The target is the DNA sulfur modification protein DndE from Xanthomonadaceae.

Target sequence: MIDTLRLSERGKDQLVKLRRTTGIKHWNALCRWALCLSLADPRPVGGSRLVADSNVELSWKVLTGDWGDVYLALLEQRAAVDGVGSDQKQLGMLLRRHVHRGIELLSGGDKQVSISDLCELIVPGTN

Starting binder sequence: MSKEEAREFLKKLYESGDPDAQKFAVSLILFFSEFDDPELRNEIVSNVAEYLVQSNKELFELLYKIFKEFFDDEENKDAIEILESIYNKYKK

In silico complex, binder last:
Amino acid sequence: MIDTLRLSERGKDQLVKLRRTTGIKHWNALCRWALCLSLADPRPVGGSRLVADSNVELSWKVLTGDWGDVYLALLEQRAAVDGVGSDQKQLGMLLRRHVHRGIELLSGGDKQVSISDLCELIVPGTN
Amino acid sequence: MSKEEAREFLKKLYESGDPDAQKFAVSLILFFSEFDDPELRNEIVSNVAEYLVQSNKELFELLYKIFKEFFDDEENKDAIEILESIYNKYKK
């Protein structure tokens, strides 16, 4: 089982800003939104080295709550589609990469990302 | 549908590979994951349902059906009321 997720300092700083603009109060919720946004993006996540140097660390249970089996299945499916390994170490790295890519996606465009903006990013649309 | 059946449905929906289905699946899992923040859960449902009712009626009706059939309980009462309001506003 994937055990923990630690954020980079950059990721933490980006989430502090997102917390203010979205009103989402908790680290685990922000990380779930980042993860889900990235998992809904069809592009393979990059293989760049991540430096997990912040003081923000979340256990798998804190991140996923009672839905860990679904989140794991999503990561396994994504690993299979993208042609990467799916053992626990590989899935842990995939999780970190998707969360941090999601944070970058949420932070890269507008100065203010509201909760409605978040929903538009993950909800199916006519576009 | 039980909660276990809902979990399997979400997995299969994402595994389909369809981009709209994948976005629908992640929207639902985010809603269910925000168990300790009722205001956030209500915001998710409101925004997702408002978007789907205009942009993808088939997915909206599926969302409505899932909630009415399998999550119409006290824990999800507020979300059901939001869905009902949006559904009635959209229907003539």
């Amino acid at each position: 089982m994937i055990d923990t997720l630690r954020l980079s300092e950059r990721g933490k700083d980006q989430l502090v800003k997102l917390r203010r603009t979205t009103g989402i109060k908790h680290w685990n919720a922000l990380c779930r939104w980042a993860l889900c946004l990235s998992l809904a993006d069809p592009r393979p996540v990059g293989g760049s080295r991540l430096v997990a140097d912040s003081n923000v660390e979340l256990s798998w249970k804190v991140l996923t709550g009672d839905w860990g089996d679904v989140y794991l299945a999503l990561l396994e499916q994504r690993a299979a589609v993208d042609g990467v390994g799916s053992d626990q170490k590989q899935l842990g790295m995939l999780l970190r990469r998707h969360v941090h890519r999601g944070i970058e996606l949420l932070s890269g465009g507008d100065k203010q990302v509201s909760i409605s903006d978040l929903c538009e990013l993950i909800v199916p649309g006519t576009n | 549908m039980s909660k276990e059946e809902a979990r399997e449905f979400l997995k299969k929906l994402y595994e389909s590979g369809d981009p709209d289905a994948q976005k629908f699946a992640v929207s639902l899992i985010l809603f269910f994951s925000e168990f300790d923040d009722p205001e956030l859960r209500n915001e998710i449902v409101s925004n997702v349902a408002e978007y789907l009712v205009q942009s993808n009626k088939e997915l909206f009706e599926l969302l409505y059906k899932i909630f009415k059939e399998f999550f119409d309980d006290e824990e999800n009462k507020d979300a059901i009321e939001i869905l009902e309001s949006i559904y009635n506003k959209y229907k003539k």

All structures and outcomes here are computed predictions, and none was measured in an experiment.

What happens when the starting binder takes the swaps K11Y in helix 1 and S27W in helix 2? The modelled interaction gets much weaker, so the start remains the running best. Tyr11 keeps a contact with target Ala73 but loses lysine's salt bridge to Asp69. Trp27 lies against target Ile122, Val123 and Pro124, without serine's hydrogen bond to the Ile122 backbone. Added bulk seems a poor trade for these polar links.

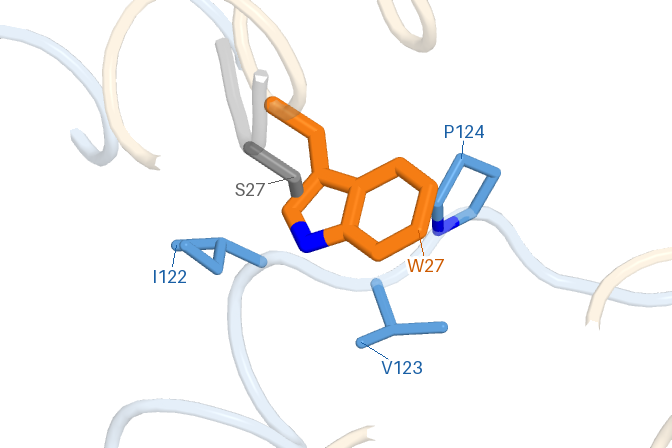
S27W beside target Ile122, Val123 and Pro124, with the old side chain gray, the new one orange and the target's residues blue. These views use one predicted model apiece and draw its polar contacts as dashes; a bond that most other predictions lack is treated as absent in the text.

How does the start fare with L10I in helix 1 and F31I in helix 2? It is far more likely to bind, by the model, and this variant becomes the running best. Leu10 only grazed target Trp67 and Val70, whereas Ile10 rests against Val70. Position 31 has no lasting target contact with either side chain, but its neighbor Phe32 gains a backbone hydrogen bond to target Trp67. The helices may seat better, though neither swap can be credited alone.

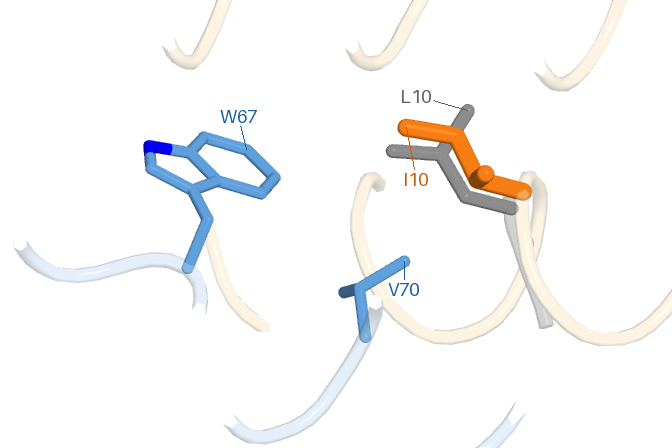
L10I with target Trp67 and Val70.

What do Y14W in helix 1 and Y51R in helix 3 do to this running best? Predicted binding is about the same, and neither is kept. Trp14 still meets target Leu39, Leu74 and Gln77, adds Ala40, and trades a hydrogen bond to the Leu39 backbone for bonds to Gln77 and the Leu74 backbone. Arg51 retains tyrosine's hydrogen bonds to target Ser116 but loses Cys119. Both sites may tolerate other large side chains, or the effects may cancel.

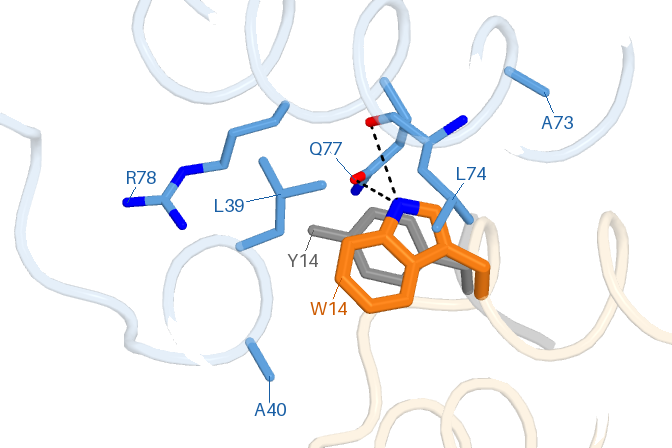
Y14W among target Leu39, Ala40, Ala73, Leu74, Gln77 and Arg78.

What about Y51L and S55K, both in helix 3? The pair is predicted to strengthen binding and is carried forward into the running best. Leu51 gives up the hydrogen bonds to target Ser116 while still covering Cys119, Glu120 and Val123, which suggests those bonds are dispensable. Ser55 only brushed target Pro124, while the longer Lys55 reaches Gly125 in the same loop.

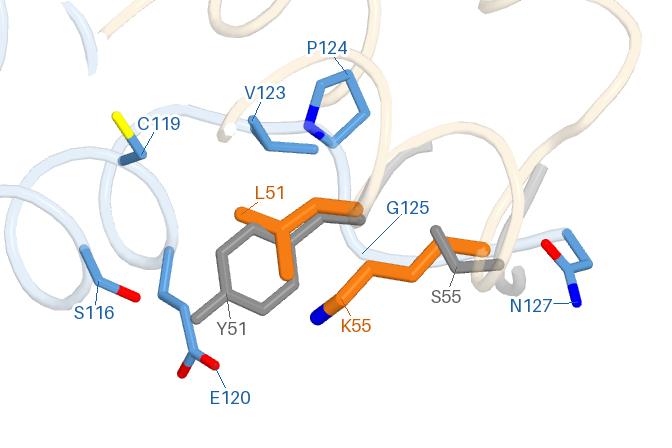
Y51L and S55K near target Ser116, Cys119, Glu120 and the loop around Gly125.

How does the binder respond to I29V and E34D, which shorten two helix 2 side chains? The modelled interaction gets weaker, and the running best stands. Ile29 spanned target Trp67, Val70 and Tyr71, but valine reaches only Tyr71. Asp34 retains the negative charge yet loses the salt bridge to target Arg32. Either side chain may simply be too short.

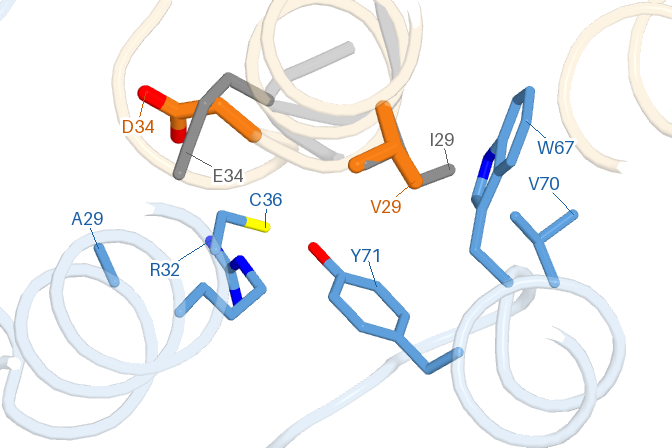
I29V and E34D with target residues including Arg32, Trp67, Val70 and Tyr71.

What follows from putting positive charges into helix 1 with I10R and Y14K? This variant is much less likely to bind, by the model, and is dropped. The binder shifts on the target. Arg10 meets target Ala73 instead of Val70, and Lys14 holds none of tyrosine's contacts with Leu39, Leu74 and Gln77. Binder Arg7 also loses its links to target Asp66, Trp67 and Asp69. The charges probably suit this largely nonpolar surface poorly.

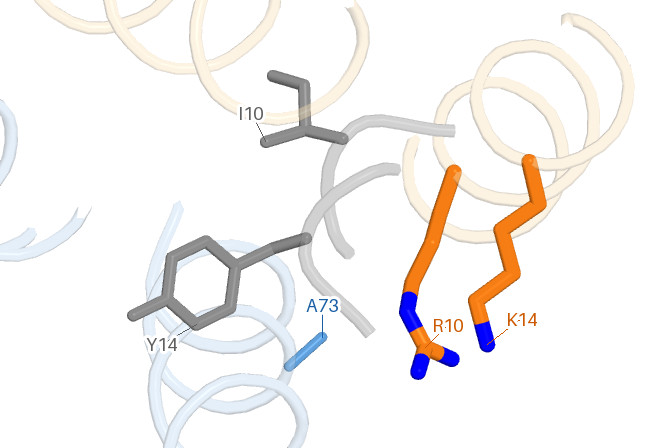
Y14K and I10R with target Ala73, the old binder laid onto the new pose.

And if the swaps are I10M in helix 1 and I29L in helix 2? Predicted binding hardly changes, so the running best keeps both isoleucines. Met10 touches target Trp67 as well as Val70, and Leu29 spans Trp67, Val70 and Tyr71 just as isoleucine did. These positions appear to accept other nonpolar side chains with enough reach.

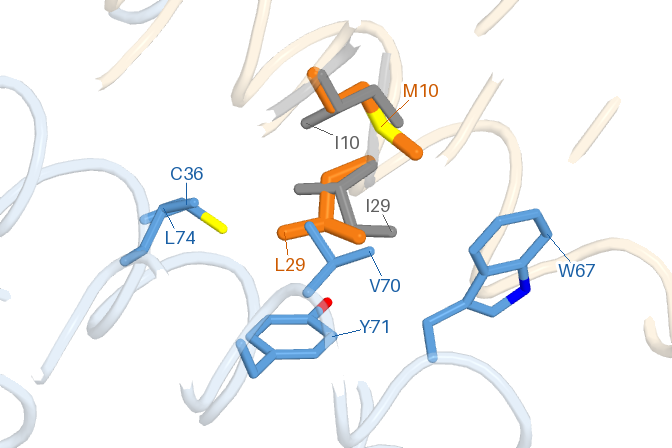
I29L and I10M near target Cys36, Trp67, Val70, Tyr71 and Leu74.

What comes of removing two negative charges, with E34A in helix 2 and E43L in helix 3? The swaps are predicted to weaken binding and are set aside. Ala34 cannot form the salt bridge to target Arg32, while Leu43 merely keeps the contact glutamate had with target Ile115. The missing bridge is the likelier cause, although the swaps were not tried separately.

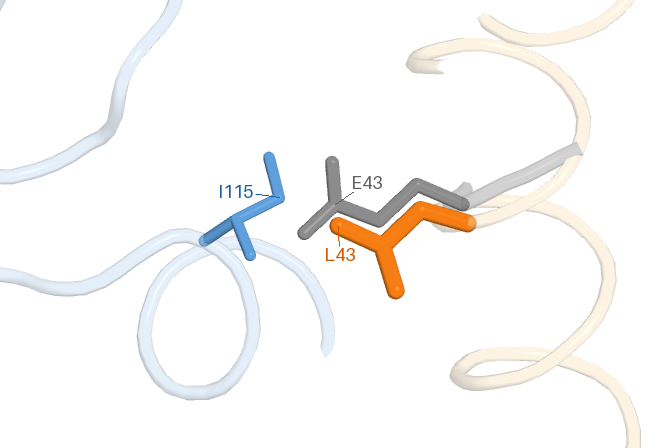
E43L beside target Ile115.

How do L51Q and K55S in helix 3 compare with the running best? The modelled interaction gets weaker, and they are not adopted. Gln51 keeps leucine's contacts and adds hydrogen bonds to the backbone of target Ser116 and Glu120. Ser55 still meets target Gly125 and bonds to the Pro124 backbone. The contacts do not explain the decline, but they show that extra hydrogen bonds need not improve a prediction.

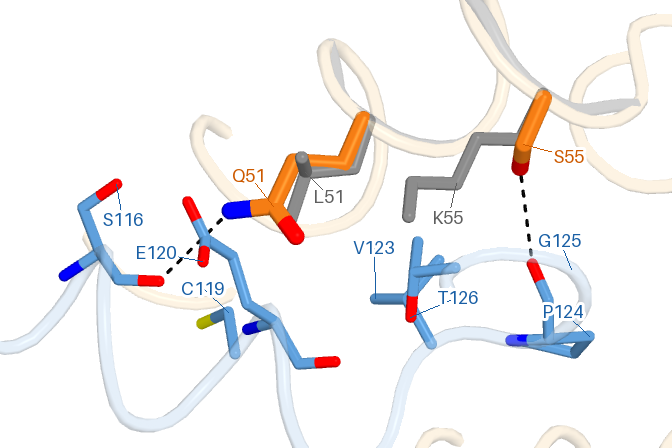
L51Q and K55S along target Ser116, Cys119, Glu120 and Val123 through Thr126.

What is the effect of K23A and F32R in helix 2? Binding is predicted to weaken sharply, and the variant is discarded. Lys23 stretched along target Ile122, Val123 and Pro124, whereas alanine touches only Pro124. The binder's new Arg32 still lies against target Trp67, but the backbone hydrogen bond is gone. Lysine's long carbon chain and phenylalanine's ring may both supply useful nonpolar surface.

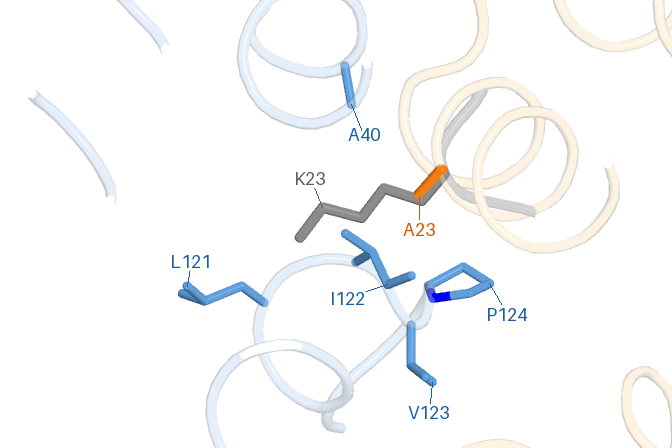
K23A near target Ala40 and Leu121 through Pro124.

Where do L30A in helix 2 and I44L in helix 3 lead? The binder becomes less likely to bind, by the model, so neither is retained. Leu30 nestled among target Arg32, Trp33, Cys36 and Ile122, and alanine keeps only Trp33. Leu44 meets target Trp33 as isoleucine did, making the space left at position 30 the more plausible problem.

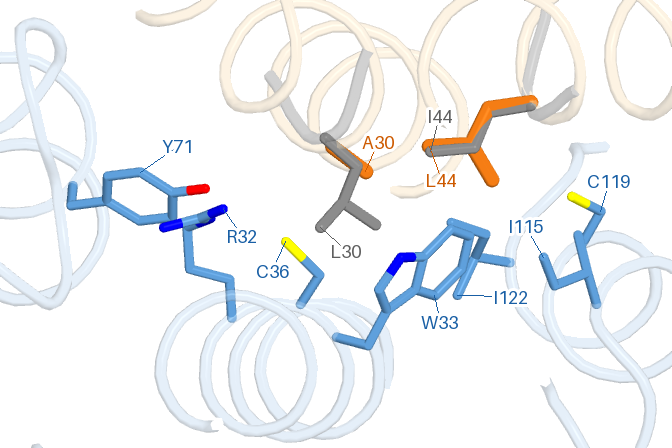
L30A and I44L with target residues including Arg32, Trp33, Cys36 and Ile122.

What if helix 3 carries L52Y together with K55S? Predicted binding weakens, leaving the running best unchanged. Tyr52 adds target Pro124 to leucine's contact with Val123, but binder Phe24 loses Pro124. Ser55 no longer reaches target Gly125 and only skims Val123. The larger ring may just displace a neighbor's contact, and the loss of lysine may also matter.

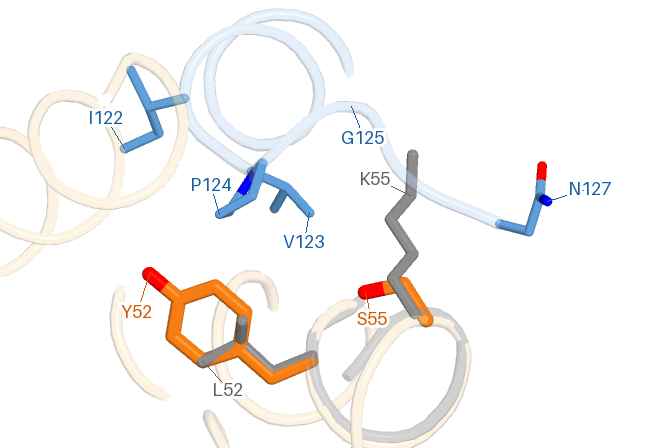
L52Y and K55S beside target Ile122 through Gly125 and Asn127.

How do two asparagines fare, R7N in helix 1 and S33N in helix 2? They are predicted to weaken binding and are not kept. Asn7 stays against target Trp67 and Val70 but lacks arginine's salt bridge to Asp69 and hydrogen bond to the Asp66 backbone. Binder Lys11 loses its bridge to Asp69 too. Asn33 keeps serine's bond to target Tyr71 and adds backbone-mediated bonds with Arg32 and Thr64, apparently too little to offset the lost charge pairing.

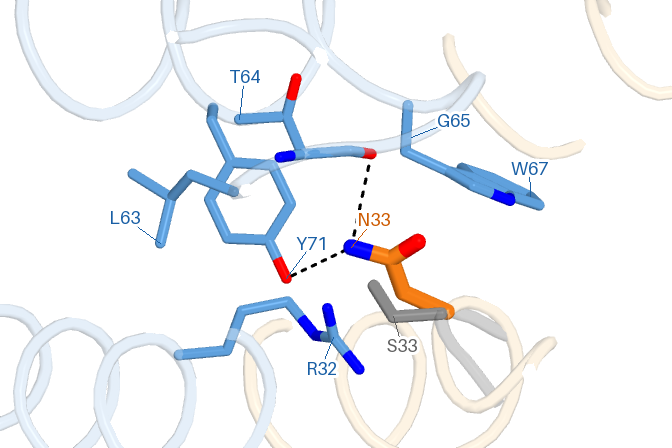
S33N among target Arg32, Leu63, Thr64, Gly65, Trp67 and Tyr71.

What results from S33M in helix 2 with V48A in helix 3? The modelled interaction gets far weaker, and the running best stays. Met33 touches more of the target, including Thr64 and Trp67, but gives up the hydrogen bond to Tyr71. Ala48 scarcely reaches target Cys119 and Val123, which valine covered. Crowding at one site and a gap at the other could each contribute.

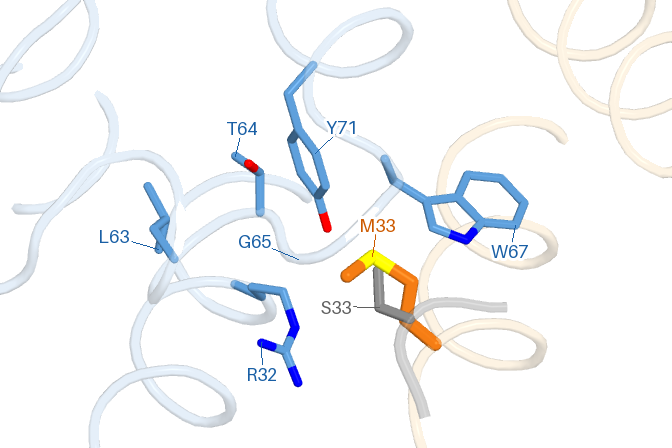
S33M among target Arg32, Leu63, Thr64, Gly65, Trp67 and Tyr71.

What happens with I29T and E34R in helix 2? By the model, the variant is far less likely to bind, and it is dropped. Thr29 keeps target Val70 and Tyr71 but loses Trp67. Arg34 has a backbone hydrogen bond with target Arg32 in place of the salt bridge, and it brings like charges together. That reversal may explain why the fall is steeper than in the variants with aspartate or alanine here.

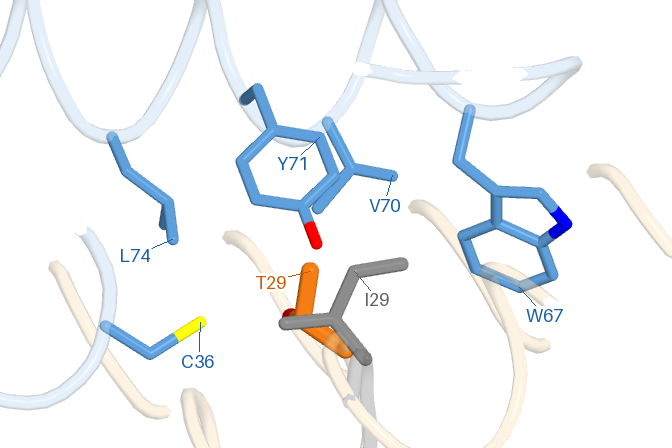
I29T near target Cys36, Trp67, Val70, Tyr71 and Leu74.

How about I29N in helix 2 paired with K55Q in helix 3? Binding is predicted to weaken, so both are left behind. Asn29 hydrogen-bonds to target Tyr71 but loses Trp67 and Val70, and Gln55 only grazes the target loop from Pro124 to Thr126. Like valine and threonine, asparagine probably covers too little of the nonpolar patch facing position 29.

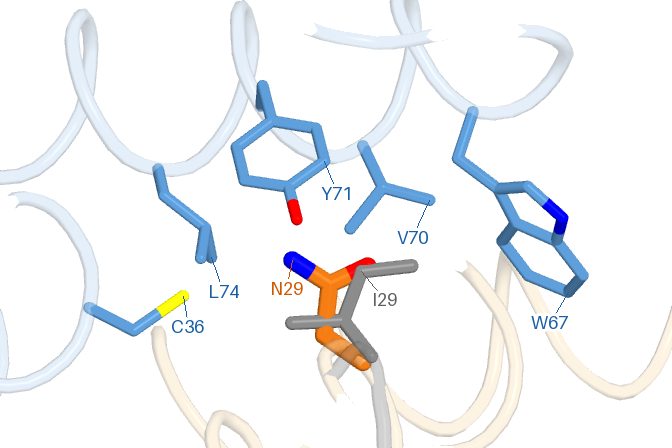
I29N near target Cys36, Trp67, Val70, Tyr71 and Leu74.

What do L30M in helix 2 and L52I in helix 3 bring? The modelled interaction gets weaker, and the running best holds. Met30 has the same target partners as leucine, namely Arg32, Trp33, Cys36 and Ile122, while position 52 moves from target Val123 to Pro124. These contacts offer no clear explanation, though side-chain shape may matter.

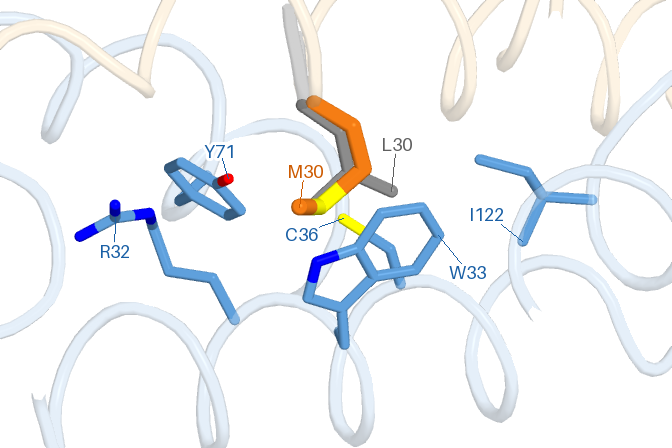
L30M among target Arg32, Trp33, Cys36, Tyr71 and Ile122.

The best design overall carries L10I, F31I, Y51L and S55K. It is far more likely to bind than the start, by the model, and its interface is predicted with confidence.

Final binder sequence: MSKEEAREFIKKLYESGDPDAQKFAVSLILIFSEFDDPELRNEIVSNVAELLVQKNKELFELLYKIFKEFFDDEENKDAIEILESIYNKYKK

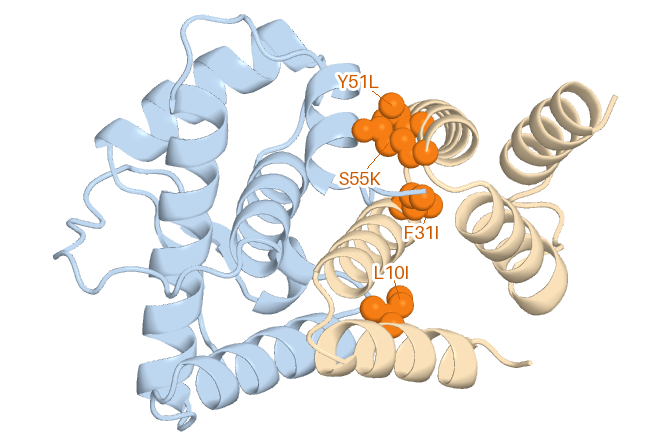
The whole final complex, with the target pale blue, the binder pale orange and the side chains that differ from the start as orange spheres.

Since the swaps came in pairs, what this target wants is inferred. The predictions favor a nonpolar center. Binder position 29 suits isoleucine or leucine against target Trp67, Val70 and Tyr71, with isoleucine or methionine at 10 and phenylalanine at 32 nearby. Position 14 suits a large aromatic ring against target Leu39 and Leu74, and position 30 suits leucine among Trp33, Cys36 and Ile122. Along target Cys119 to Gly125, the favored binder residues are Val48, Leu51 and Leu52, with long lysines at 23 and 55. Ile31 belongs to the favored set without a lasting target contact.

Around that center, the predictions favor complementary charges, with binder Arg7 and Lys11 facing target Asp69 and binder Glu34 facing target Arg32. Small serines at binder positions 27 and 33 supply hydrogen bonds to the target's Ile122 backbone and Tyr71. The changes to avoid, by the model, are breaking those salt bridges, putting positive charges at 10, 14, 32 or 34, enlarging the serines, shrinking 23, 29, 30 or 48, and giving up nonpolar coverage for extra hydrogen bonds.